# Designing a minibinder for the nascent polypeptide-associated complex protein

The binder covers a two-part surface on the nascent polypeptide-associated complex protein: a β-sheet with an available edge strand, and a methionine-rich helical stretch near the N-terminus. All structures and binding outcomes here are computed, not measured.

Target sequence: MIPGRMNSREMRRLMAQMGIKSTEMDDVTKVIFKGKTKDYVIDNAQVTMIEAQGVKTFQVVGTMREVPKEPEEKKEESFPEDDIKLVMEQASVSREKAIEALKASGGEPAQAIMNLMQK

Starting binder, 73 residues: SDDDDYKLVAENIFIGEKKDGVSYAIARLYRNKDGDYKIDIEFSDDGKIEGFTKEQIELIMKMQLLEIIEKLN

In silico complex, binder last:
């Protein structure tokens, strides 16, 4: 049962009595959830940080829509072919291992080679 | 029946951490032709979010939707 005359100020007081603090994050206007199989976007999002007992959580109000996954994952596959080949040859590893090592080394083949050759 | 005429007017998503990822709740605010409101709350996994009880999450989410109702009226 929700009293019809209780306004947002009174409800914030109630939450404070329970030790729950809320802070509006006015600077945030868009939220993106990056899922395993698909991404979700909330445009014109209203975001509120909710804090209790030192734990921070977030409340997001808006219309959520599904989108194709963000292309950032493709950046990992776009290392220069010459760099991939160099790591494969110098460290004697498969293409997949060379790509993994380049990813871990921020795209630097010399560092990837060093990491792979150290056991 | 009139209950079938409810239309979605707002969504509120509460997001927090759990041990191996995130957990969330979604509250959906509906309104019918007569101006009646109802709220459904769905929890993602086991409904546990670090630092909050289910009752606290429900209160927080309902408070936000109450503010939206005030703006619609």
């Amino acid at each position: 049962m929700i009293p019809g005359r209780m306004n947002s100020r009174e409800m914030r007081r109630l939450m404070a009595q329970m030790g729950i603090k809320s802070t509006e994050m006015d600077d945030v206007t868009k939220v993106i959830f990056k899922g395993k199989t698909k991404d979700y976007v909330i445009d014109n999002a209203q975001v509120t940080m909710i804090e209790a007992q030192g734990v921070k959580t977030f409340q997001v109000v808006g219309t959520m829509r599904e989108v194709p996954k963000e292309p950032e994952e493709k950046k990992e596959e776009s290392f220069p072919e010459d760099d991939i080949k160099l790591v494969m040859e110098q460290a004697s590893v498969s293409r997949e291992k060379a790509i993994e090592a380049l990813k871990a080394s921020g795209g630097e083949p010399a560092q990837a080679i060093m990491n792979l050759m150290q056991k | 029946s009139d209950d079938d005429d409810y239309k979605l007017v707002a969504e509120n998503i509460f997001i927090g951490e759990k041990k191996d990822g995130v957990s969330y709740a979604i509250a959906r605010l509906y309104r019918n032709k007569d101006g009646d409101y109802k709220i459904d709350i769905e929890f993602s996994d086991d409904g546990k979010i670090e630092g909050f009880t289910k009752e606290q999450i429900e209160l927080i989410m309902k408070m936000q939707l109450l503010e939206i109702i005030e703006k619609l009226n």

At the outset, the binder's first strand pairs with the target's Phe58 and Val60, while its helix lies against the target's Met11, Met15 and Met18. Each variant is compared with the baseline, the best design up to that point.

## 1. Helix positions 61 and 66

According to the structural model, changing methionine 61 to glycine and leucine 66 to isoleucine decreases binding. In the baseline, the binder's Met61 grazes the target's Gln59, and its Leu66 packs against the target's Met11. The variant cannot be placed confidently, so its contacts are unknown. Both new residues are poorer helix formers, which may contribute. The starting design stays.

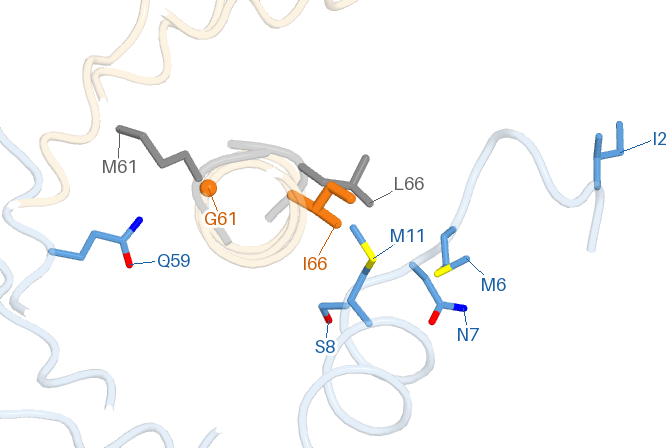
Leucine 66 to isoleucine and methionine 61 to glycine near the target's Met11 and Gln59, with old side chains gray, new ones orange and target residues blue. These views use one predicted model apiece and draw its polar contacts as dashes; only those that persist from model to model count as bonds in the text.

## 2. Strand position 11 and helix position 56

Changing glutamate 11 to glycine and glutamine 56 to phenylalanine makes for a worse predicted binder. Originally, the binder's Glu11 brushes target residues Val60 through Met64, and its Gln56 rests on the target's Ile20. Again no reliable binding mode emerges. Glycine could loosen the strand, but neither edit can be singled out, and both are dropped.

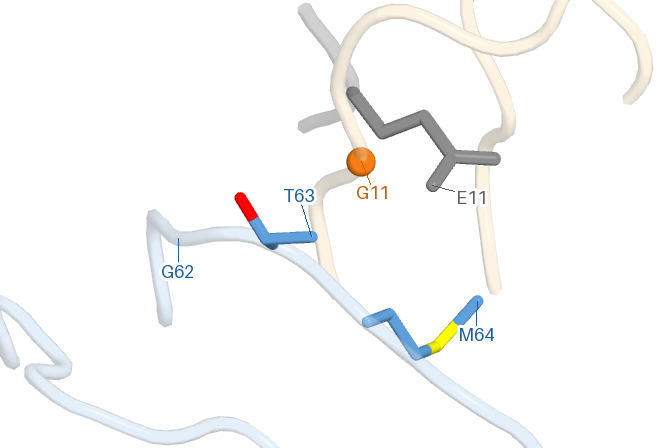
Glutamate 11 to glycine beside the target's Gly62, Thr63 and Met64.

## 3. Helix position 66

In the binder's helix, leucine 66 to glutamine greatly strengthens predicted binding. The leucine's packing against the target's Met11 is lost, and the glutamine only skims the target's Pro3 and Gly4. Elsewhere, the binder's Phe52 gains the target's Ile20.

Such faint local contacts hardly explain so large a gain. Perhaps a polar side chain suits this rim position and lets the target's N-terminal segment settle differently. This variant becomes the baseline.

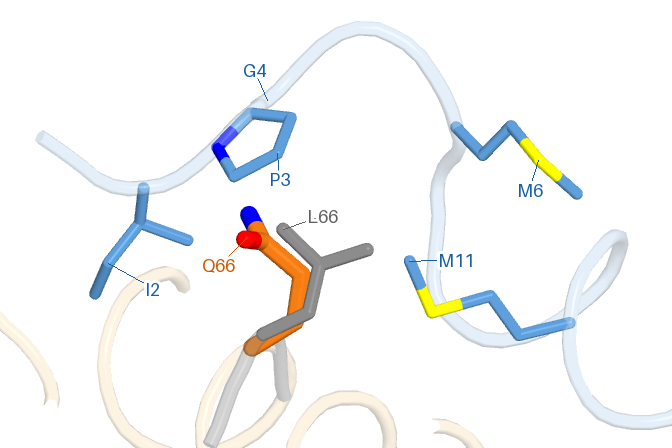
Leucine 66 to glutamine near the target's Pro3, Gly4 and Met11.

## 4. Helix positions 59 and 64

For the variant with leucine 59 to methionine and glutamine 64 to lysine, predicted affinity improves. The binder's Met59 keeps the leucine's contact with the target's Met18 and also reaches the target's Ile2, as a longer, more flexible side chain might. The binder's Lys64 lies across the target's Gln59 and Val61 just as the glutamine does, its aliphatic stem well suited to such packing. The credit cannot be divided, and both edits carry forward.

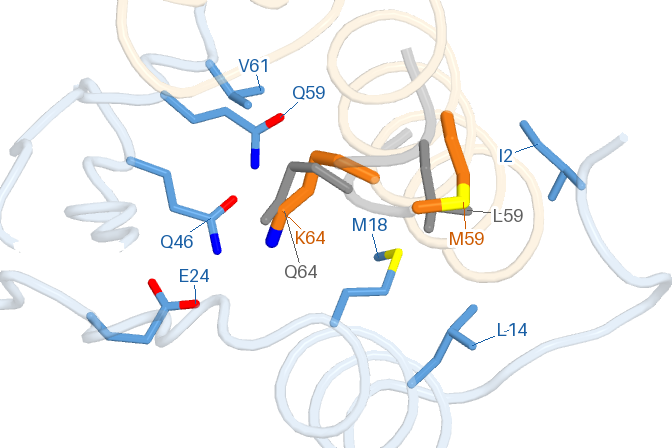
Leucine 59 to methionine and glutamine 64 to lysine, with the target's Ile2, Met18, Gln59 and Val61.

## 5. Loop position 49 and helix position 67

The model predicts a large drop in binding when isoleucine 49 goes to glutamate and glutamate 67 to alanine. In the baseline, the binder's Ile49 is in marginal contact with the target's Thr57, and its Glu67 hydrogen-bonds to the target's Ser8. Alanine cannot make that side-chain bond, and a charge at position 49 might disturb the loop. With the variant's placement uncertain, both explanations remain guesses. Neither edit is kept.

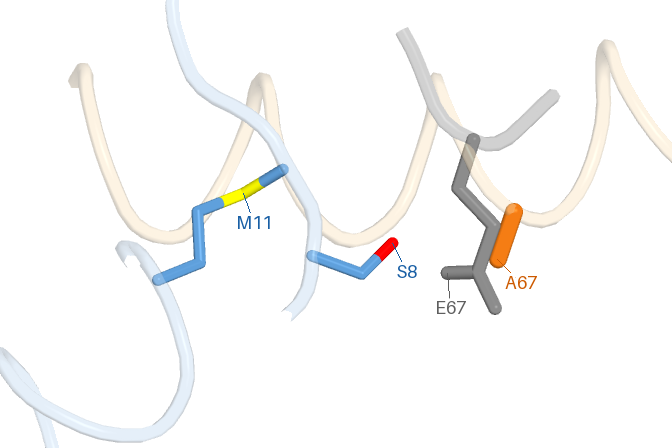
Glutamate 67 to alanine near the target's Ser8 and Met11.

## 6. Strand position 11

Against this target, glutamate 11 to isoleucine yields a weaker binder in the model. In the current baseline, the binder's Glu11 pairs main chain to main chain with the target's Gly62, and its side chain hydrogen-bonds to the backbone of the target's Met64. Isoleucine keeps the pairing but merely packs against Met64, while the binder's Ile60 picks up the target's Ile20. The added packing apparently does not repay the lost hydrogen bond, so glutamate stays.

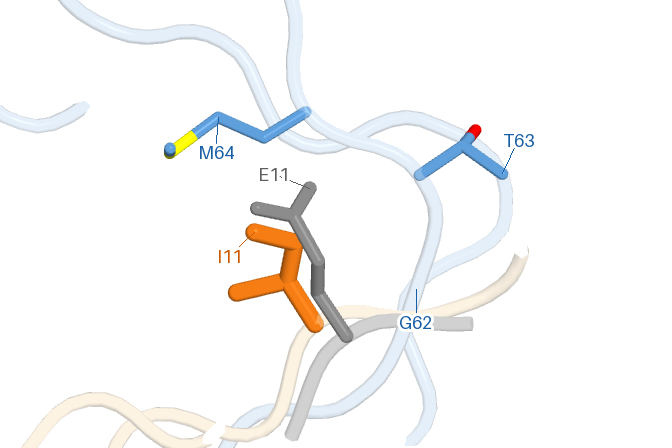
Glutamate 11 to isoleucine alongside the target's Gly62, Thr63 and Met64.

## 7. Helix position 67

Glutamate 67 to tyrosine, late in the binder's helix, leaves predicted binding about as it is. The hydrogen bond to the target's Ser8 gives way to ring packing against the target's Met6 and Met11. Methionines are good partners for aromatic rings, so this looks like an even trade, and it suggests that the Ser8 bond is replaceable. The baseline is unchanged.

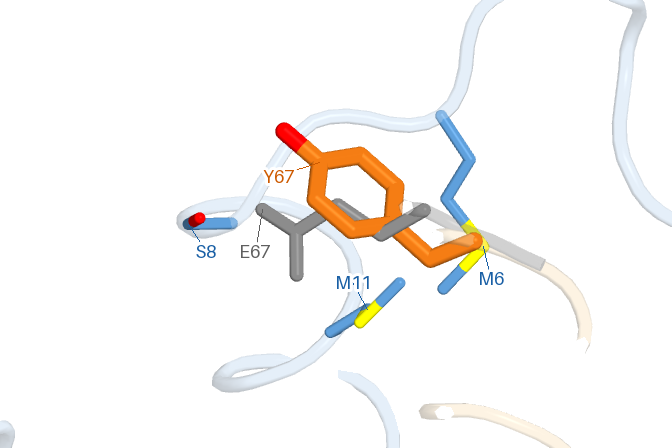
Glutamate 67 to tyrosine with the target's Met6, Ser8 and Met11.

## 8. Strand position 15 and helix position 61

With isoleucine 15 to tyrosine and methionine 61 to leucine, computed affinity declines sharply. The binder's Tyr15 retains both the packing on the target's Phe33 and the backbone pairing with Phe58. Its Leu61, like the methionine, scarcely meets the target's Gln59, and its Ile60 gains the target's Ile20. These contacts do not account for the loss. The larger ring may fit poorly, though the edits cannot be separated. Both are discarded.

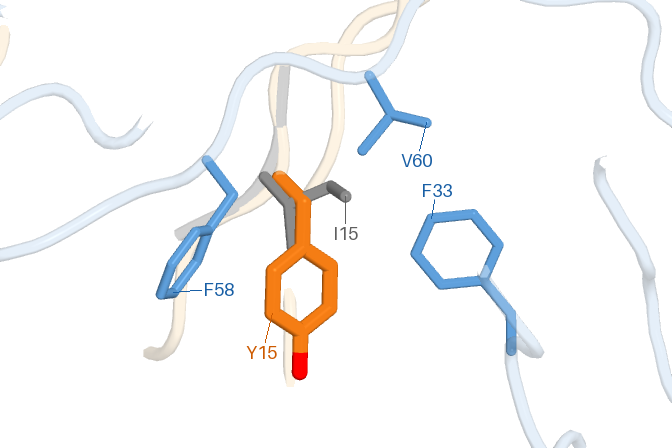
Isoleucine 15 to tyrosine beside the target's Phe33, Phe58 and Val60.

## 9. Strand position 11

According to the model, glutamate 11 to valine decreases binding. Like isoleucine, valine preserves the backbone pairing with the target's Gly62 but replaces the hydrogen bond to the target's Met64 with nonpolar contact. Both residues favor β-strands, so the shared result points toward a need for a polar partner at this target loop. Glutamate is retained.

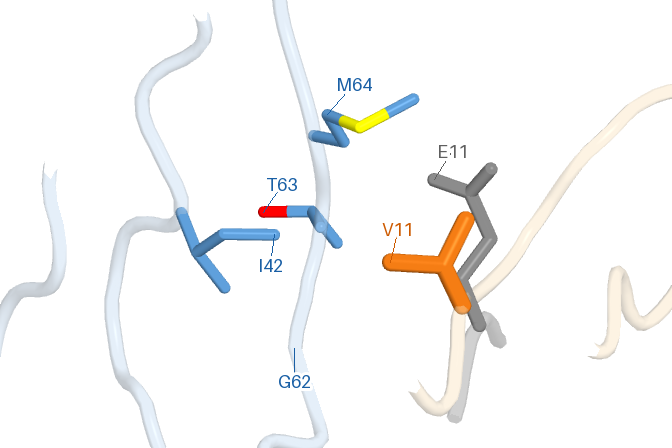
Glutamate 11 to valine near the target's Gly62, Thr63 and Met64.

## 10. Helix positions 61 and 63

Methionine 61 to glutamine with methionine 63 to isoleucine makes for a far worse predicted binder. Position 61 still only grazes the target's Gln59. The binder's Met63 nestles among the target's Ile2, Met6, Met11 and Leu14, whereas Ile63 meets Met11, Arg12 and Met15.

Changes spread further. The binder's Asn12 loses its hydrogen bond to the target's Gln59, and its Phe52 loses the target's Ile20. The binder's Gln56 and Ile60 take up Ile20 instead, and Ile60 also reaches the target's Ile50. This suggests a less favorable seating of the helix, which either edit could cause. Neither is kept.

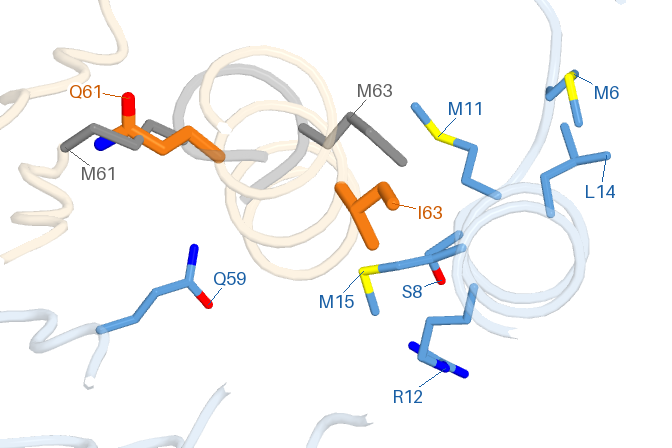
Methionine 63 to isoleucine and methionine 61 to glutamine, with the target's Met6, Met11, Arg12, Leu14, Met15 and Gln59.

## 11. Strand position 10 and helix position 63

Together, alanine 10 to threonine and methionine 63 to phenylalanine strengthen predicted binding. The binder's Ala10 has no persistent target contact, while Thr10 lightly touches the target's Val61, Gly62 and Thr63. The binder's Phe63 holds on to the target's Met11 and exchanges Ile2, Met6 and Leu14 for Asn7 and Ser8. The binder's Met59 now reaches that same Met11.

A broad ring may cover this end of the target helix well, and threonine may steady the binder's strand. Neither is tested alone, and both enter the baseline.

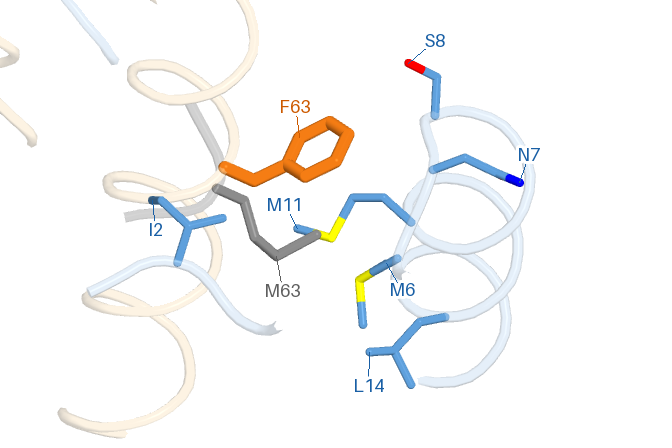
Methionine 63 to phenylalanine among the target's Met6, Asn7, Ser8, Met11 and Leu14.

## 12. Strand positions 8 and 15

For leucine 8 to serine plus isoleucine 15 to histidine, predicted affinity falls steeply. The binder's Ser8 loses the leucine's faint contact with the target's Thr63, while its His15 still meets the target's Phe33 and pairs with Phe58. The binder even gains a salt bridge from Lys64 to the target's Glu24, and packing from Ile68 to the target's Val61.

The contacts therefore offer little explanation. A polar ring may sit poorly against Phe33, as suspected for tyrosine, but the serine could also be responsible. The baseline stands.

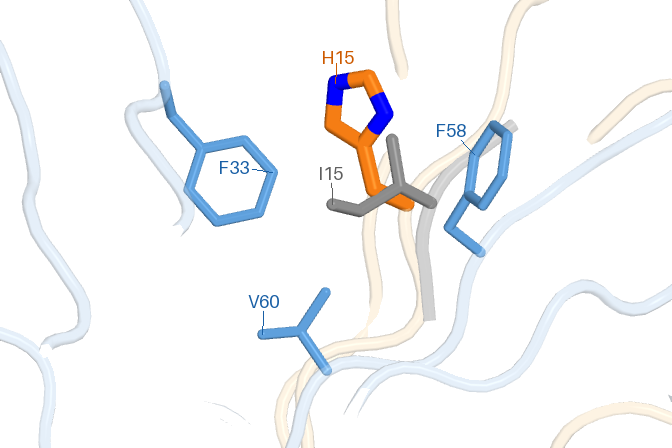
Isoleucine 15 to histidine beside the target's Phe33, Phe58 and Val60.

## 13. Strand position 12

In the structural model, asparagine 12 to valine leaves binding essentially unaffected. Valine keeps the packing against the target's Gln59 and Val61 but gives up the hydrogen bond to Gln59. Meanwhile, the binder's Gln66 gains a bond to the backbone of the target's Met6. The asparagine's bond seems dispensable, or else is compensated. The edit is not adopted.

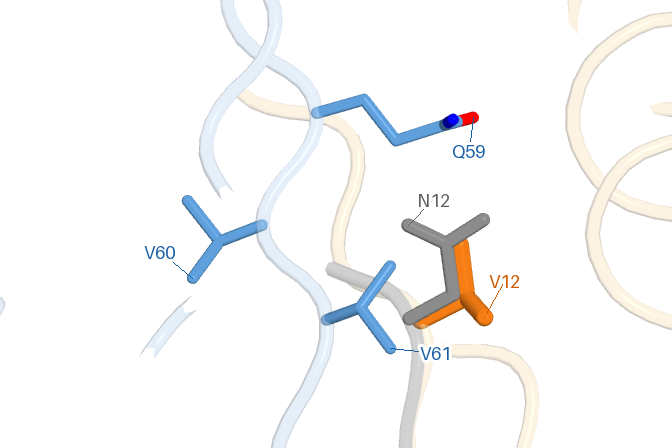
Asparagine 12 to valine opposite the target's Gln59, Val60 and Val61.

## 14. Strand position 14 and loop position 49

Phenylalanine 14 to tyrosine with isoleucine 49 to valine gives a poorer binder by prediction. The binder's Phe14 packs against the target's Ile50 and Thr57. Tyr14 hydrogen-bonds to Thr57 and packs against it and Gln59, but leaves Ile50. Binder position 49 remains barely in reach of Thr57, and the binder's Glu50 loses the target's Val55. Lost hydrophobic contact may outweigh the new bond, though either edit could be at fault. Both are dropped.

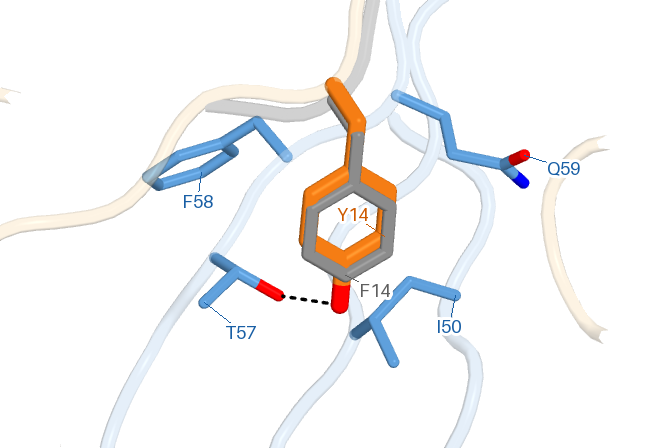
Phenylalanine 14 to tyrosine near the target's Ile50, Thr57 and Gln59.

## 15. Strand positions 11 and 13

Along the binder's strand, glutamate 11 to histidine and isoleucine 13 to tyrosine leave predicted binding roughly level. Both positions keep their backbone pairing. The binder's His11 gives up the bond to the target's Met64 but bonds to the target's Thr63 and Gly62 backbone. Its Tyr13 takes over the Met64 backbone bond, keeps the target's Ile42, and trades packing on Phe33 for Val60 and Met64.

The binder's Phe14 and Ile60 also gain the target's Gln59, and Ile60 adds the target's Ile50. The target loop keeps its polar partners, which may explain the tie. The baseline is retained.

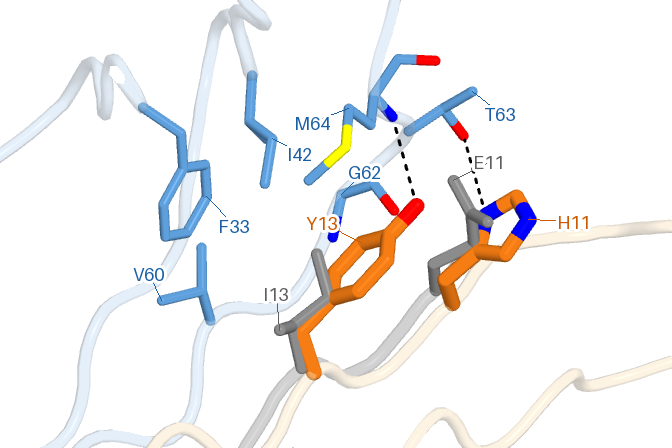
Glutamate 11 to histidine and isoleucine 13 to tyrosine, with the target's Phe33, Ile42, Gly62, Thr63 and Met64.

## 16. Loop position 52

With phenylalanine 52 to tyrosine, modelled affinity declines. The ring still packs against the target's Ile50, Ala52 and Thr57, but it loses Ile20 as it gains a hydrogen bond to Thr57. A new salt bridge between the binder's Lys64 and the target's Glu24 does not rescue it. The hydroxyl probably costs more in this largely hydrophobic patch than its bond returns, so phenylalanine stays.

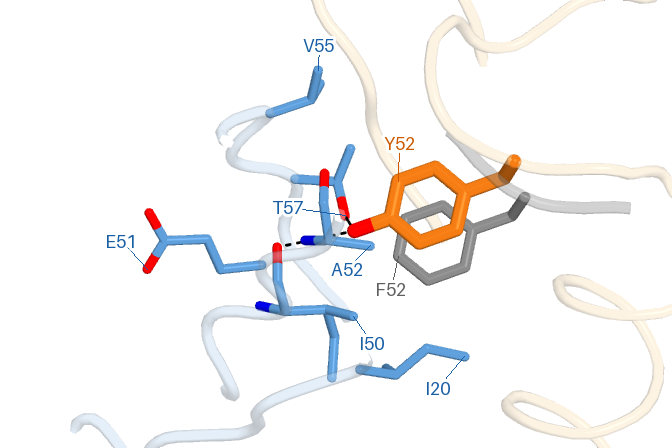
Phenylalanine 52 to tyrosine among the target's Ile20, Ile50, Ala52 and Thr57.

## What the predictions favor

The best design is variant 11, which carries Thr10, Met59, Phe63, Lys64 and Gln66. It is predicted to bind far better than the start, with a confidently modelled interface.

Final binder: SDDDDYKLVTENIFIGEKKDGVSYAIARLYRNKDGDYKIDIEFSDDGKIEGFTKEQIEMIMKFKLQEIIEKLN

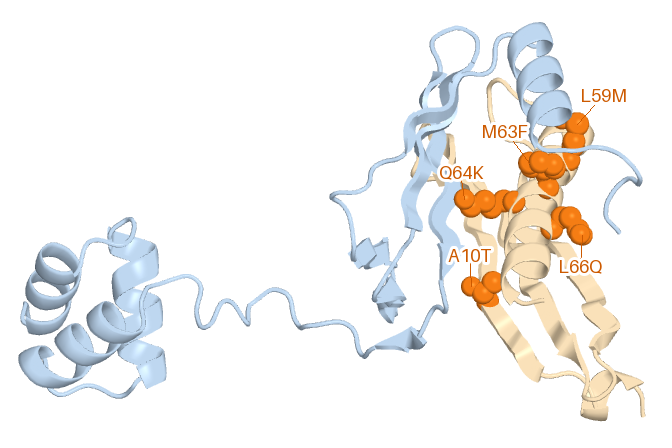
The whole final complex, with the target pale blue, the binder pale orange and side chains that differ from the start as orange spheres.

On the sheet, the predictions favor a binder strand whose positions 11, 13 and 15 pair with the target's Gly62, Val60 and Phe58. Binder position 11 does best with a side chain that can hydrogen-bond to the target loop, while position 12 accepts asparagine or valine. The binder's Ile13 and Ile15 cover the target's Phe33, and its Phe14 and Phe52 cover the patch around the target's Ile50 and Thr57.

On the helical side, the favored binder sets Met59 and Phe63 against the target's Met11 and its neighbors, and lays Lys64 across the sheet, although each arrived with a second edit. Binder position 67 accepts glutamate or tyrosine. The clearest single gain comes from polar glutamine in place of leucine at binder position 66.

The predictions argue against aliphatic residues at binder position 11 and tyrosine at 52. Paired edits give more tentative warnings against polar rings at 14 and 15, isoleucine at 63, and replacing Ile49 or Met61. An extra hydrogen bond or salt bridge does not by itself improve predicted binding to this target.